# Shaping a minibinder against ribonuclease VapC

The binder covers a mostly helical surface of ribonuclease VapC, where leucine, isoleucine and phenylalanine side chains form a hydrophobic patch bordered by arginines, glutamines and a glutamate.

Target sequence: MAVLYLLDTNMVIYLQRGVPSVLQRLIAAGRQRVALPSLVVAELAYGVEKSTHQARNRQRLEQFLREIAVLPWTHQAMWHYAKHCHALRQKGQPIGQMDLLIASQALALDAVLVTNNTREFERIDGLKLENWAA

The starting design is a helical minibinder of 92 residues: MSEEDEDFEFFKKDFDEYEKDLDDEEDSPESVFEYVKKIGSQLKNEEIREDLKDLYEWFYSLFSGFKDPEEAFKILYKVAVAYMEYRKKKER

Predicted structure:
């Protein structure tokens, strides 16, 4: 069974820096099993807007996105978002809204979320996590 | 020594020598890309040859816009090392 991996923003940054453990895990997974949430792409785009070399970094980002799939957040994630948002607030353990949106997409796709921020995401029941930087 | 071990040693030795000779005026990211493909084509193991060719082409496109030949070499070398380590784990 093919496993789908969703990379968070930090994992993309580590990949671009050539961090060996991230490269190895990406190679092992294969390009067809790895994708970016569209919200992560929004964060990467913001990084380009902040950068000293906007034109060059925009070109690099646009080419990067031609070579790796980007998956839109869709309404299929809505009940995952709603359920976990409510549950975490009832426990007094709220999570960042962007992180919850990304996690809800991973849950809807039955995907593994790849992140180094495992302490925050571990609070979401049923979310599959891996840290490729470890 | 296995065929994969021989390929890894050949690969590592050749890359160390090439890195010493990189020249900003004579080399470019494209010349580095062609070089790593050439060395990869000389490896003995057919599966390794084809996998590295595909990985080099993917990562070169993925990181399009390398600043200089040294940046291209560092990334493509790390890709090759990561692939060889993946092969060692797969064989276990």

Both the structures and the binding outcomes here are computational predictions, not experimental measurements. Each trial mutates the best design so far, called the incumbent, and its mutations carry forward only if the variant becomes the new incumbent.

## Trial 1

What happens with glutamine in place of Leu62 and arginine in place of Glu71?

The variant ranks far lower. In the incumbent, Leu62 on helix 3 rests against target Phe64 and Glu67, while Glu71 on helix 4 forms a salt bridge with target Arg60. The variant has no reliable placement on the target. Burying a polar amide or bringing positive charges together could be responsible, but the effects are not separated.

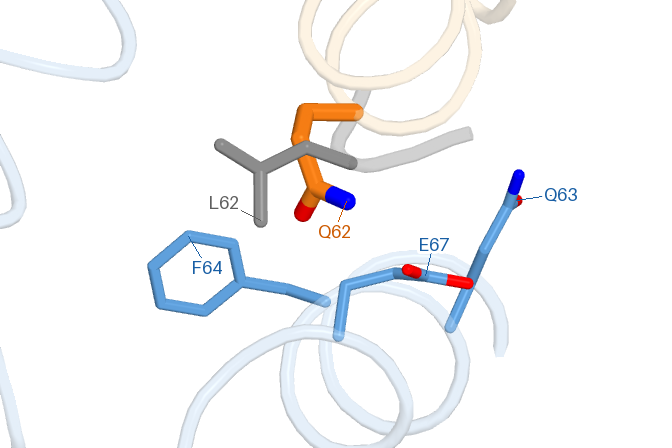
Glutamine in place of Leu62 near target Gln63, Phe64 and Glu67, with the old side chain gray, the new one orange and target residues blue. Each close-up shows one of several predicted models, with close polar atoms joined by dashes; the description keeps to bonds found in a majority of the models.

## Trial 2

How does alanine in place of Tyr83 fare?

It is predicted to bind far worse. Tyr83, on helix 4, lies against target Ile27, and with only a methyl group there the binding arrangement becomes uncertain. The large ring may fill space that keeps the binder properly seated.

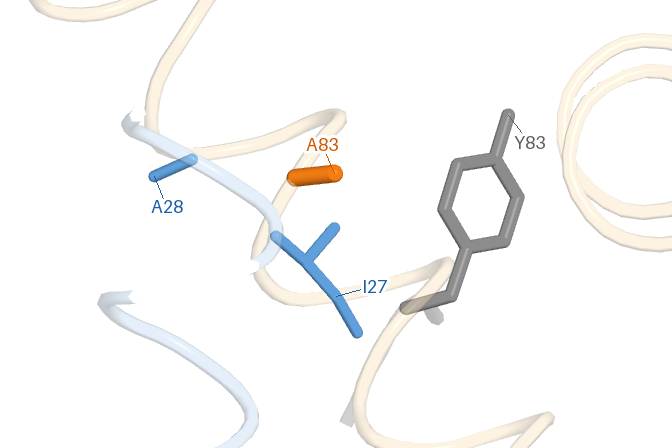
Alanine in place of Tyr83, overlaid on the incumbent's pose beside target Ile27 and Ala28.

## Trial 3

What does methionine in place of Leu62 do?

The ranking hardly moves. Methionine meets target Phe64 and Glu67 as leucine does, although binder Phe59 loses contact with target Ile27. A flexible hydrophobic side chain of similar size seems an adequate substitute, and leucine stays.

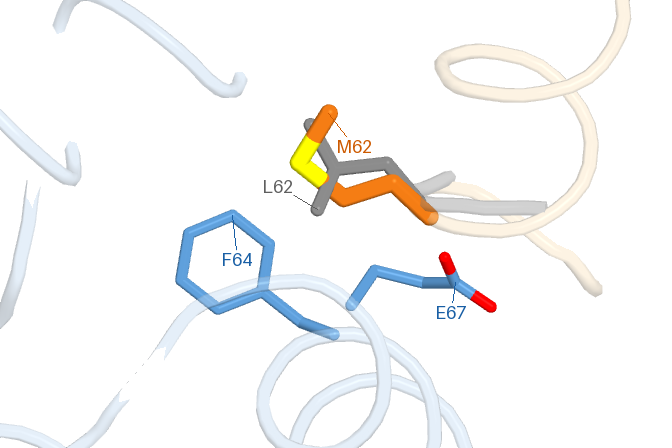
Methionine in place of Leu62, with target Phe64 and Glu67.

## Trial 4

What follows from leucine in place of Phe63 and glutamate in place of Lys67?

The pair is predicted to improve binding, and both mutations enter the incumbent. On helix 3, Phe63 touches target Leu15 and Gln16, whereas leucine touches target Gln16 and Phe64. In the following loop, Lys67 only grazes target Arg60, but glutamate forms a salt bridge with target Arg56. Binder Ser64 loses its packing against target Gln63.

An acid plausibly suits this arginine-rich edge, and leucine may fit the hydrophobic patch better. This trial cannot divide the credit.

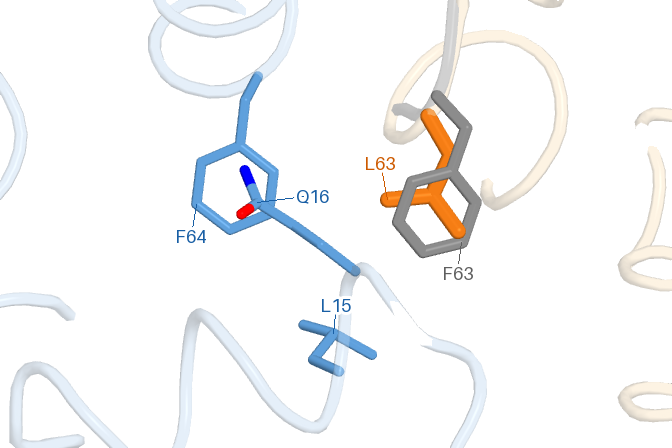
Leucine in place of Phe63, with target Leu15, Gln16 and Phe64.

## Trial 5

Does valine in place of Leu55 change the prediction?

It ranks about the same and is not kept. The shorter side chain still reaches target Ile27 from helix 3, which may explain the tolerance. Binder Trp58 gains contact with target Gly30, and binder Lys89 a hydrogen bond to target Gln24, without evident benefit.

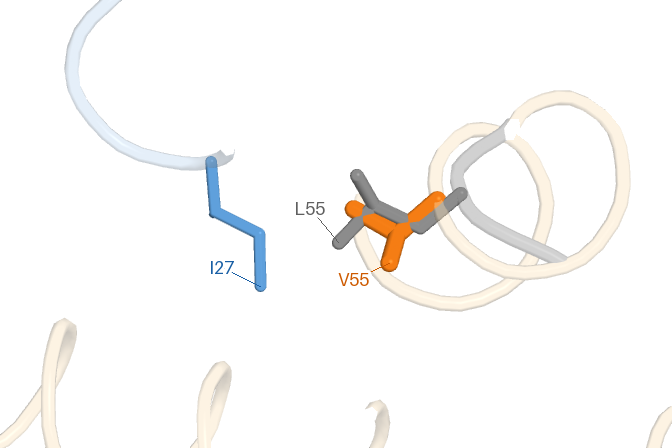
Valine in place of Leu55, beside target Ile27.

## Trial 6

What comes of glutamate in place of Lys78, histidine in place of Tyr83 and methionine in place of Lys89?

Together they are predicted to impair binding severely. All lie on helix 4, where Lys78 skims target Arg17, Gly18 and Leu23, Tyr83 meets target Ile27, and Lys89 brushes target Gln24. The variant's placement is too uncertain to describe new contacts. Trial 2 makes the loss of tyrosine a suspect, though the other mutations may contribute.

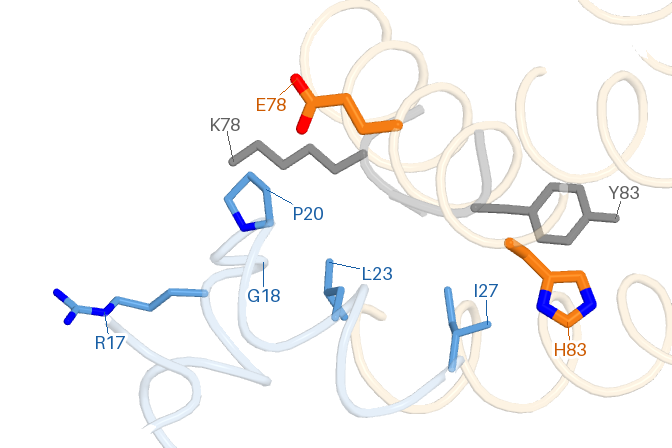
Histidine in place of Tyr83 and glutamate in place of Lys78, with target Arg17, Gly18, Pro20, Leu23 and Ile27.

## Trial 7

How does the design respond to proline in place of Gly65?

It is predicted to bind better and becomes the incumbent. This loop position keeps its backbone hydrogen bond to target Arg60, and the proline ring adds packing against target Gln59 and Arg60. Nearby, binder Ser61 gains hydrogen bonds to target Gln63 and Glu67.

Glycine allows many backbone conformations and proline few, so the gain may reflect a steadier loop as well as added contact surface.

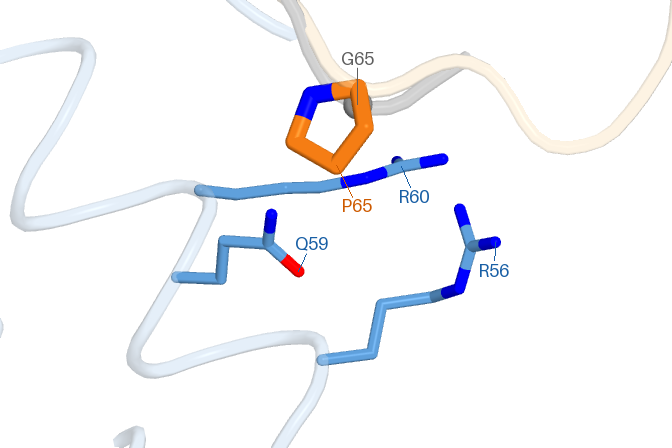
Proline in place of Gly65, with target Arg56, Gln59 and Arg60.

## Trial 8

What is the effect of leucine in place of both Phe11 and Lys37, with tyrosine in place of Trp58?

The variant ranks higher, and all three mutations carry forward. On helix 3, Trp58 contacts target Leu26, Arg31 and Glu67 and hydrogen-bonds to that glutamate's backbone. Tyrosine retains only the packing against target Arg31, while binder Asp54 gains a salt bridge to the same arginine.

The smaller ring may make room for this pairing. Binder positions 11 and 37, on helices 1 and 2, make no lasting target contact before or after, but could act through the fold, so the source of the gain remains open.

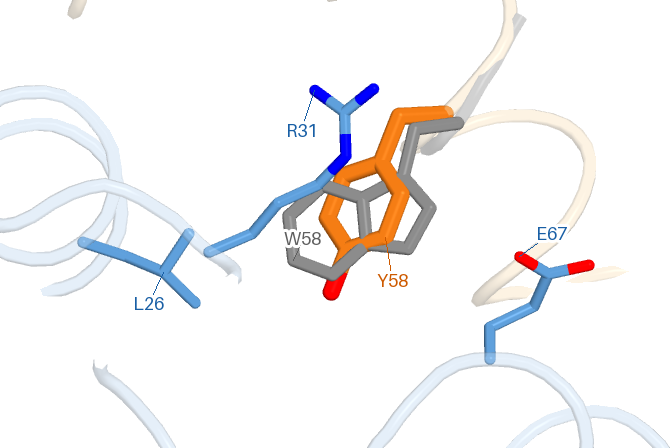
Tyrosine in place of Trp58, with target Leu26, Arg31 and Glu67.

## Trial 9

Where does a variant rank with glycine in place of Ser64, lysine in place of Glu85 and glutamate in place of Lys89?

It ranks roughly level with the incumbent. In the loop, glycine grazes target Arg60 and Gln63 much as serine does. On helix 4, marginal contacts with target Gln24 become packing for Lys85 and a hydrogen bond for Glu89. Binder Leu63 picks up target Leu15, but binder Ser61 loses a hydrogen bond to target Gln63. These shifts may cancel or simply matter little.

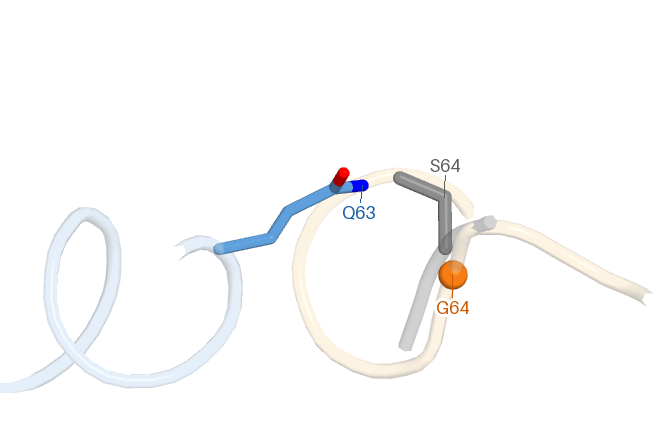
Glycine in place of Ser64, beside target Gln63.

## Trial 10

What does glycine in place of Ser64 do alone?

Predicted binding is essentially unchanged. Contact with target Arg60 and Gln63 remains faint, and binder Ser61 again loses its side-chain hydrogen bond to target Gln63. Neither that bond nor the Ser64 side chain appears essential.

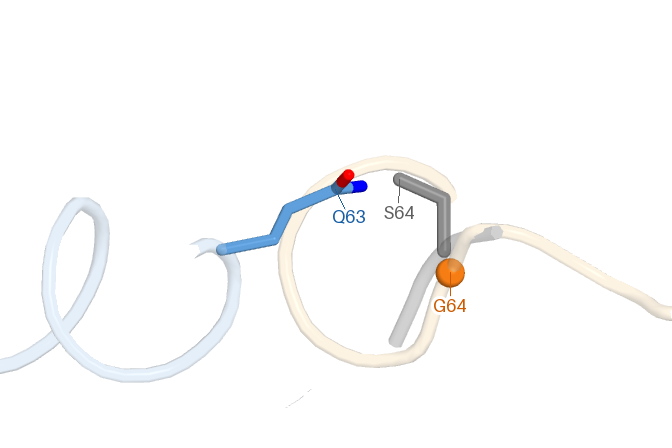
Glycine in place of Ser64 as a single mutation, with target Gln63.

## Trial 11

What about asparagine in place of Ser61, glycine in place of Ser64 and lysine in place of Glu85?

The ranking stays about the same. On helix 3, asparagine keeps the backbone hydrogen bond to target Gln63 and the packing against target Glu67, but lacks serine's side-chain bonds to them. Binder Gly64 remains peripheral, Lys85 settles against target Gln24, and binder Leu63 gains target Leu15. The serine hydroxyl at position 61 looks dispensable in this setting.

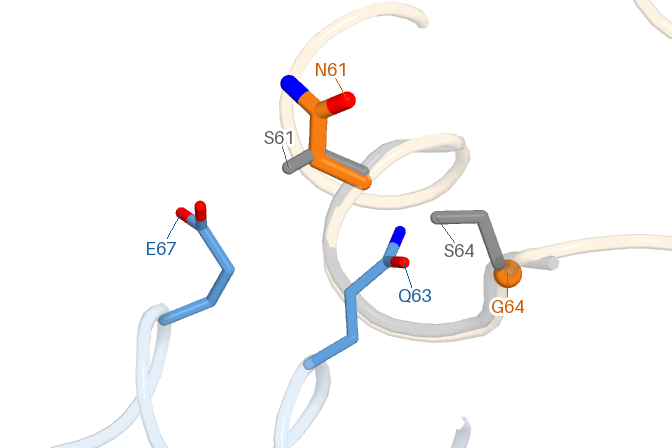
Asparagine in place of Ser61 and glycine in place of Ser64, with target Gln63 and Glu67.

## Trial 12

How does arginine in place of Lys78 compare?

It is predicted to bind about equally well. In this incumbent, lysine hydrogen-bonds to the backbone of target Arg17 and lies against target Gly18. Arginine bonds to the backbone of both. Either long hydrogen-bond donor seems to suit this target loop.

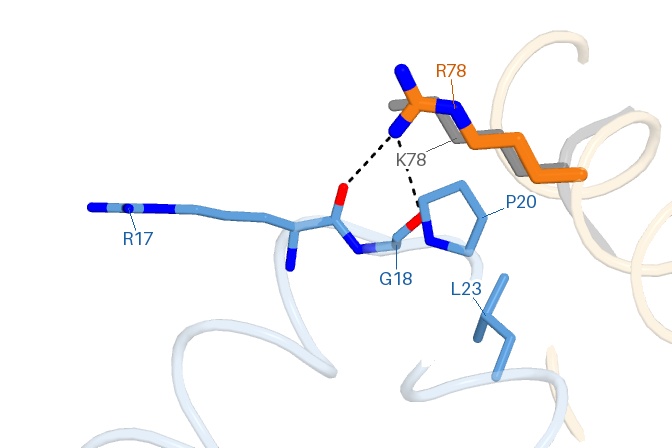
Arginine in place of Lys78, with target Arg17, Gly18, Pro20 and Leu23.

## Trial 13

What results from lysine in place of both Glu6 and Glu85, with asparagine in place of Lys78?

There is no clear change in rank. Asparagine trades lysine's contacts for a hydrogen bond to the backbone of target Gly18 and packing against target Pro20. Binder Lys85 meets target Gln24, while position 6 on helix 1 stays out of the interface.

Binder Ser61 loses its packing against target Glu67, and binder Tyr83 its contact with target Ile27. The tyrosine's value may therefore extend beyond that contact.

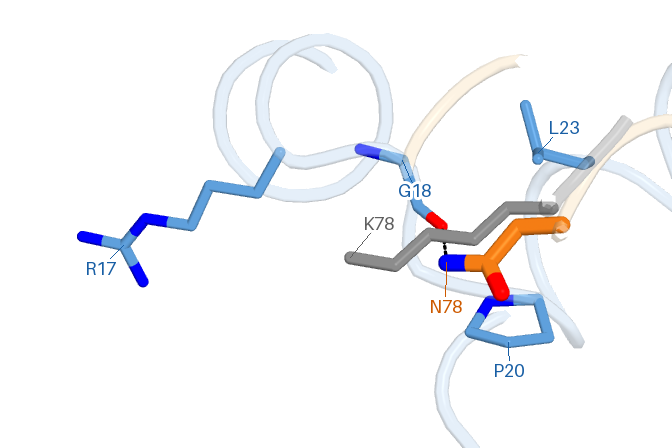
Asparagine in place of Lys78, with target Arg17, Gly18, Pro20 and Leu23.

## Trial 14

What if arginine in place of Ser61 accompanies asparagine in place of Lys78?

The variant ranks alongside the incumbent. Arginine replaces serine's side-chain hydrogen bonds with a salt bridge to target Glu67, but also approaches the positive charge of target Arg31. Attraction and repulsion may offset each other. Binder Asn78 again engages target Gly18 and Pro20.

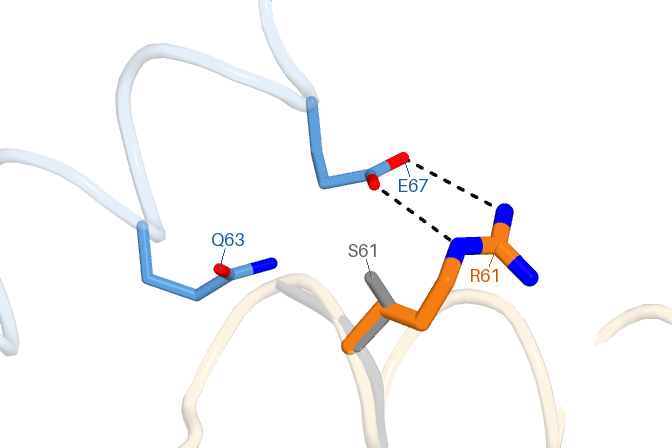
Arginine in place of Ser61, with target Gln63 and Glu67.

## Trial 15

How do alanine in place of binder Glu67 and leucine in place of Lys78 affect the design?

They are predicted to impair binding. Alanine gives up the salt bridge to target Arg56. Leucine still touches target Gly18, but its side chain cannot hydrogen-bond to the backbone of target Arg17. Either lost polar interaction, or both, could account for the decline.

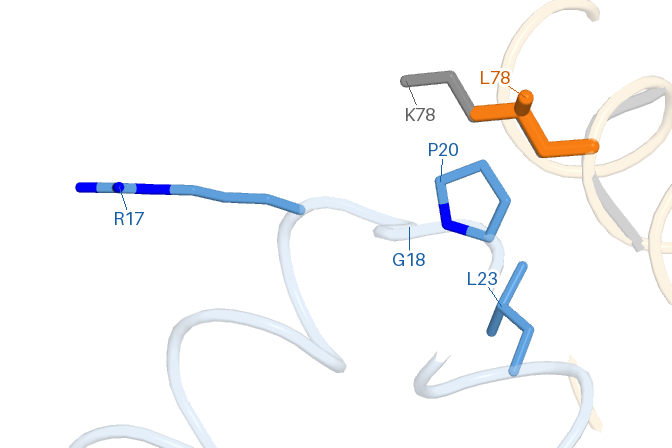
Leucine in place of Lys78, with target Arg17, Gly18, Pro20 and Leu23.

## Trial 16

What happens with tryptophan in place of Leu62, aspartate in place of Phe66 and valine in place of Lys78?

This variant is predicted to bind far worse, and no dependable binding arrangement emerges. Tryptophan may be too bulky for leucine's space against target Phe64 and Glu67. Binder Phe66 hardly reaches target Arg60, but a charge there could disturb the binder's loop. Valine cannot reproduce lysine's hydrogen bond to target Arg17. None of these causes is isolated.

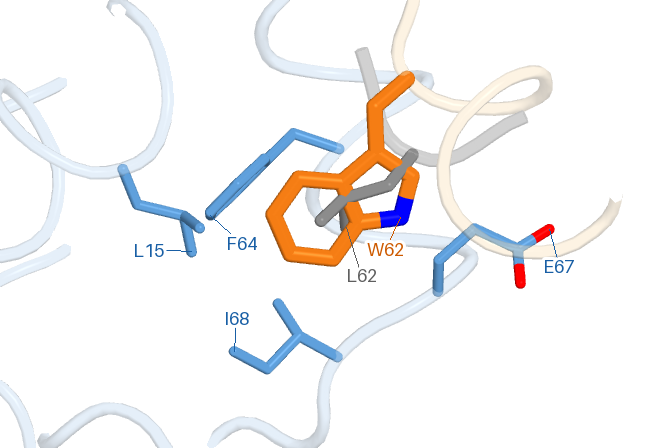
Tryptophan in place of Leu62, overlaid on the incumbent's pose with target Leu15, Phe64, Glu67 and Ile68.

## Trial 17

What is predicted for glutamine in place of binder Glu67?

Binding is predicted to stay much the same. The salt bridge to target Arg56 becomes a hydrogen bond, suggesting that a polar partner is sufficient here even without a negative charge. The incumbent keeps glutamate.

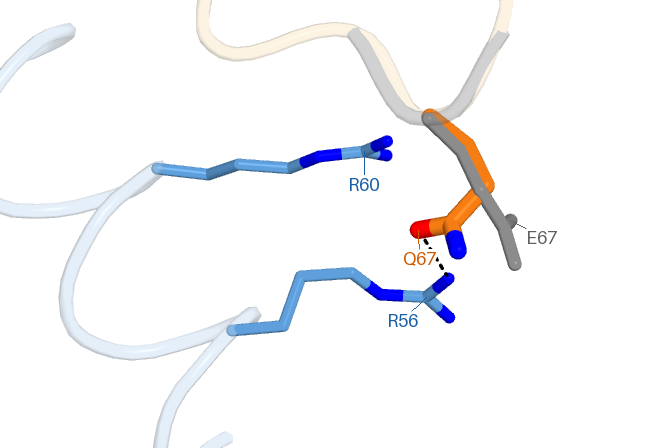
Glutamine in place of binder Glu67, with target Arg56 and Arg60.

## Trial 18

How does valine in place of Tyr83 fare?

It ranks far lower. Valine still touches target Ile27, but the binder shifts. Its Phe59 loses target Ile27, and its Ser61 loses the hydrogen bonds to target Gln63. New contacts from binder Phe66, Val79 and Glu85 to target Arg60, Leu23 and Gln24, respectively, do not compensate. Taken with the alanine result, this suggests that tyrosine's size and shape help position the wider interface.

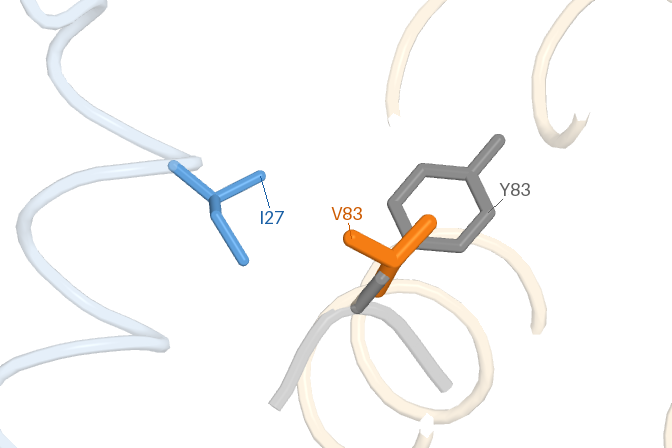
Valine in place of Tyr83, beside target Ile27.

## The resulting design

The best design is the incumbent from trial 8, which ranks far higher than the start. It carries leucine in place of Phe11, Lys37 and Phe63, tyrosine in place of Trp58, proline in place of Gly65 and glutamate in place of Lys67.

Final sequence: MSEEDEDFEFLKKDFDEYEKDLDDEEDSPESVFEYVLKIGSQLKNEEIREDLKDLYEYFYSLLSPFEDPEEAFKILYKVAVAYMEYRKKKER

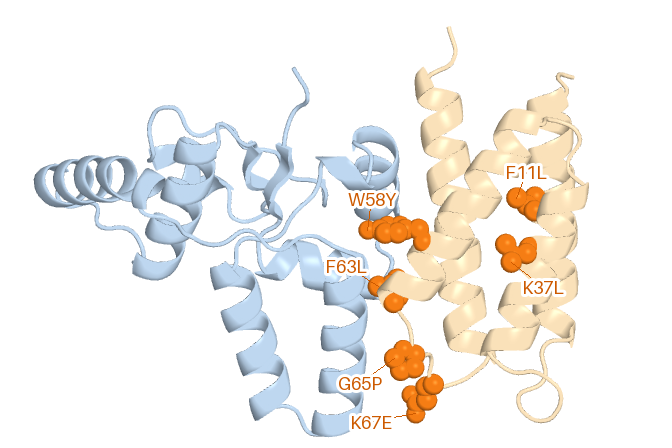
The final complex, with the target pale blue, the binder pale orange and side chains that differ from the start as orange spheres.

## What VapC asks of a binder

The predictions favor a hydrophobic face built from helices 3 and 4. Binder Leu55, Phe59, Ala82, Tyr83 and Tyr86 cover the target helix around Leu23 and Ile27, while binder Leu62 and Leu63 meet target Phe64. Position 55 tolerates valine and position 62 methionine, but every variant lacking Tyr83 ranks far lower.

Around that face, they favor proline at binder position 65 and polar partners for the target's rim. Binder Asp54, Glu67 and Glu71 pair with target Arg31, Arg56 and Arg60, respectively, with binder Tyr58 also against target Arg31. Glutamine serves as well at binder position 67, and lysine, arginine or asparagine at position 78 can hydrogen-bond to the target loop's backbone.

The predictions argue most directly against shrinking Tyr83. With less certainty, because the mutations come in groups, they also discourage a polar or very bulky residue at binder position 62, a positive charge at 71, and removing the polar side chains at 67 and 78 together.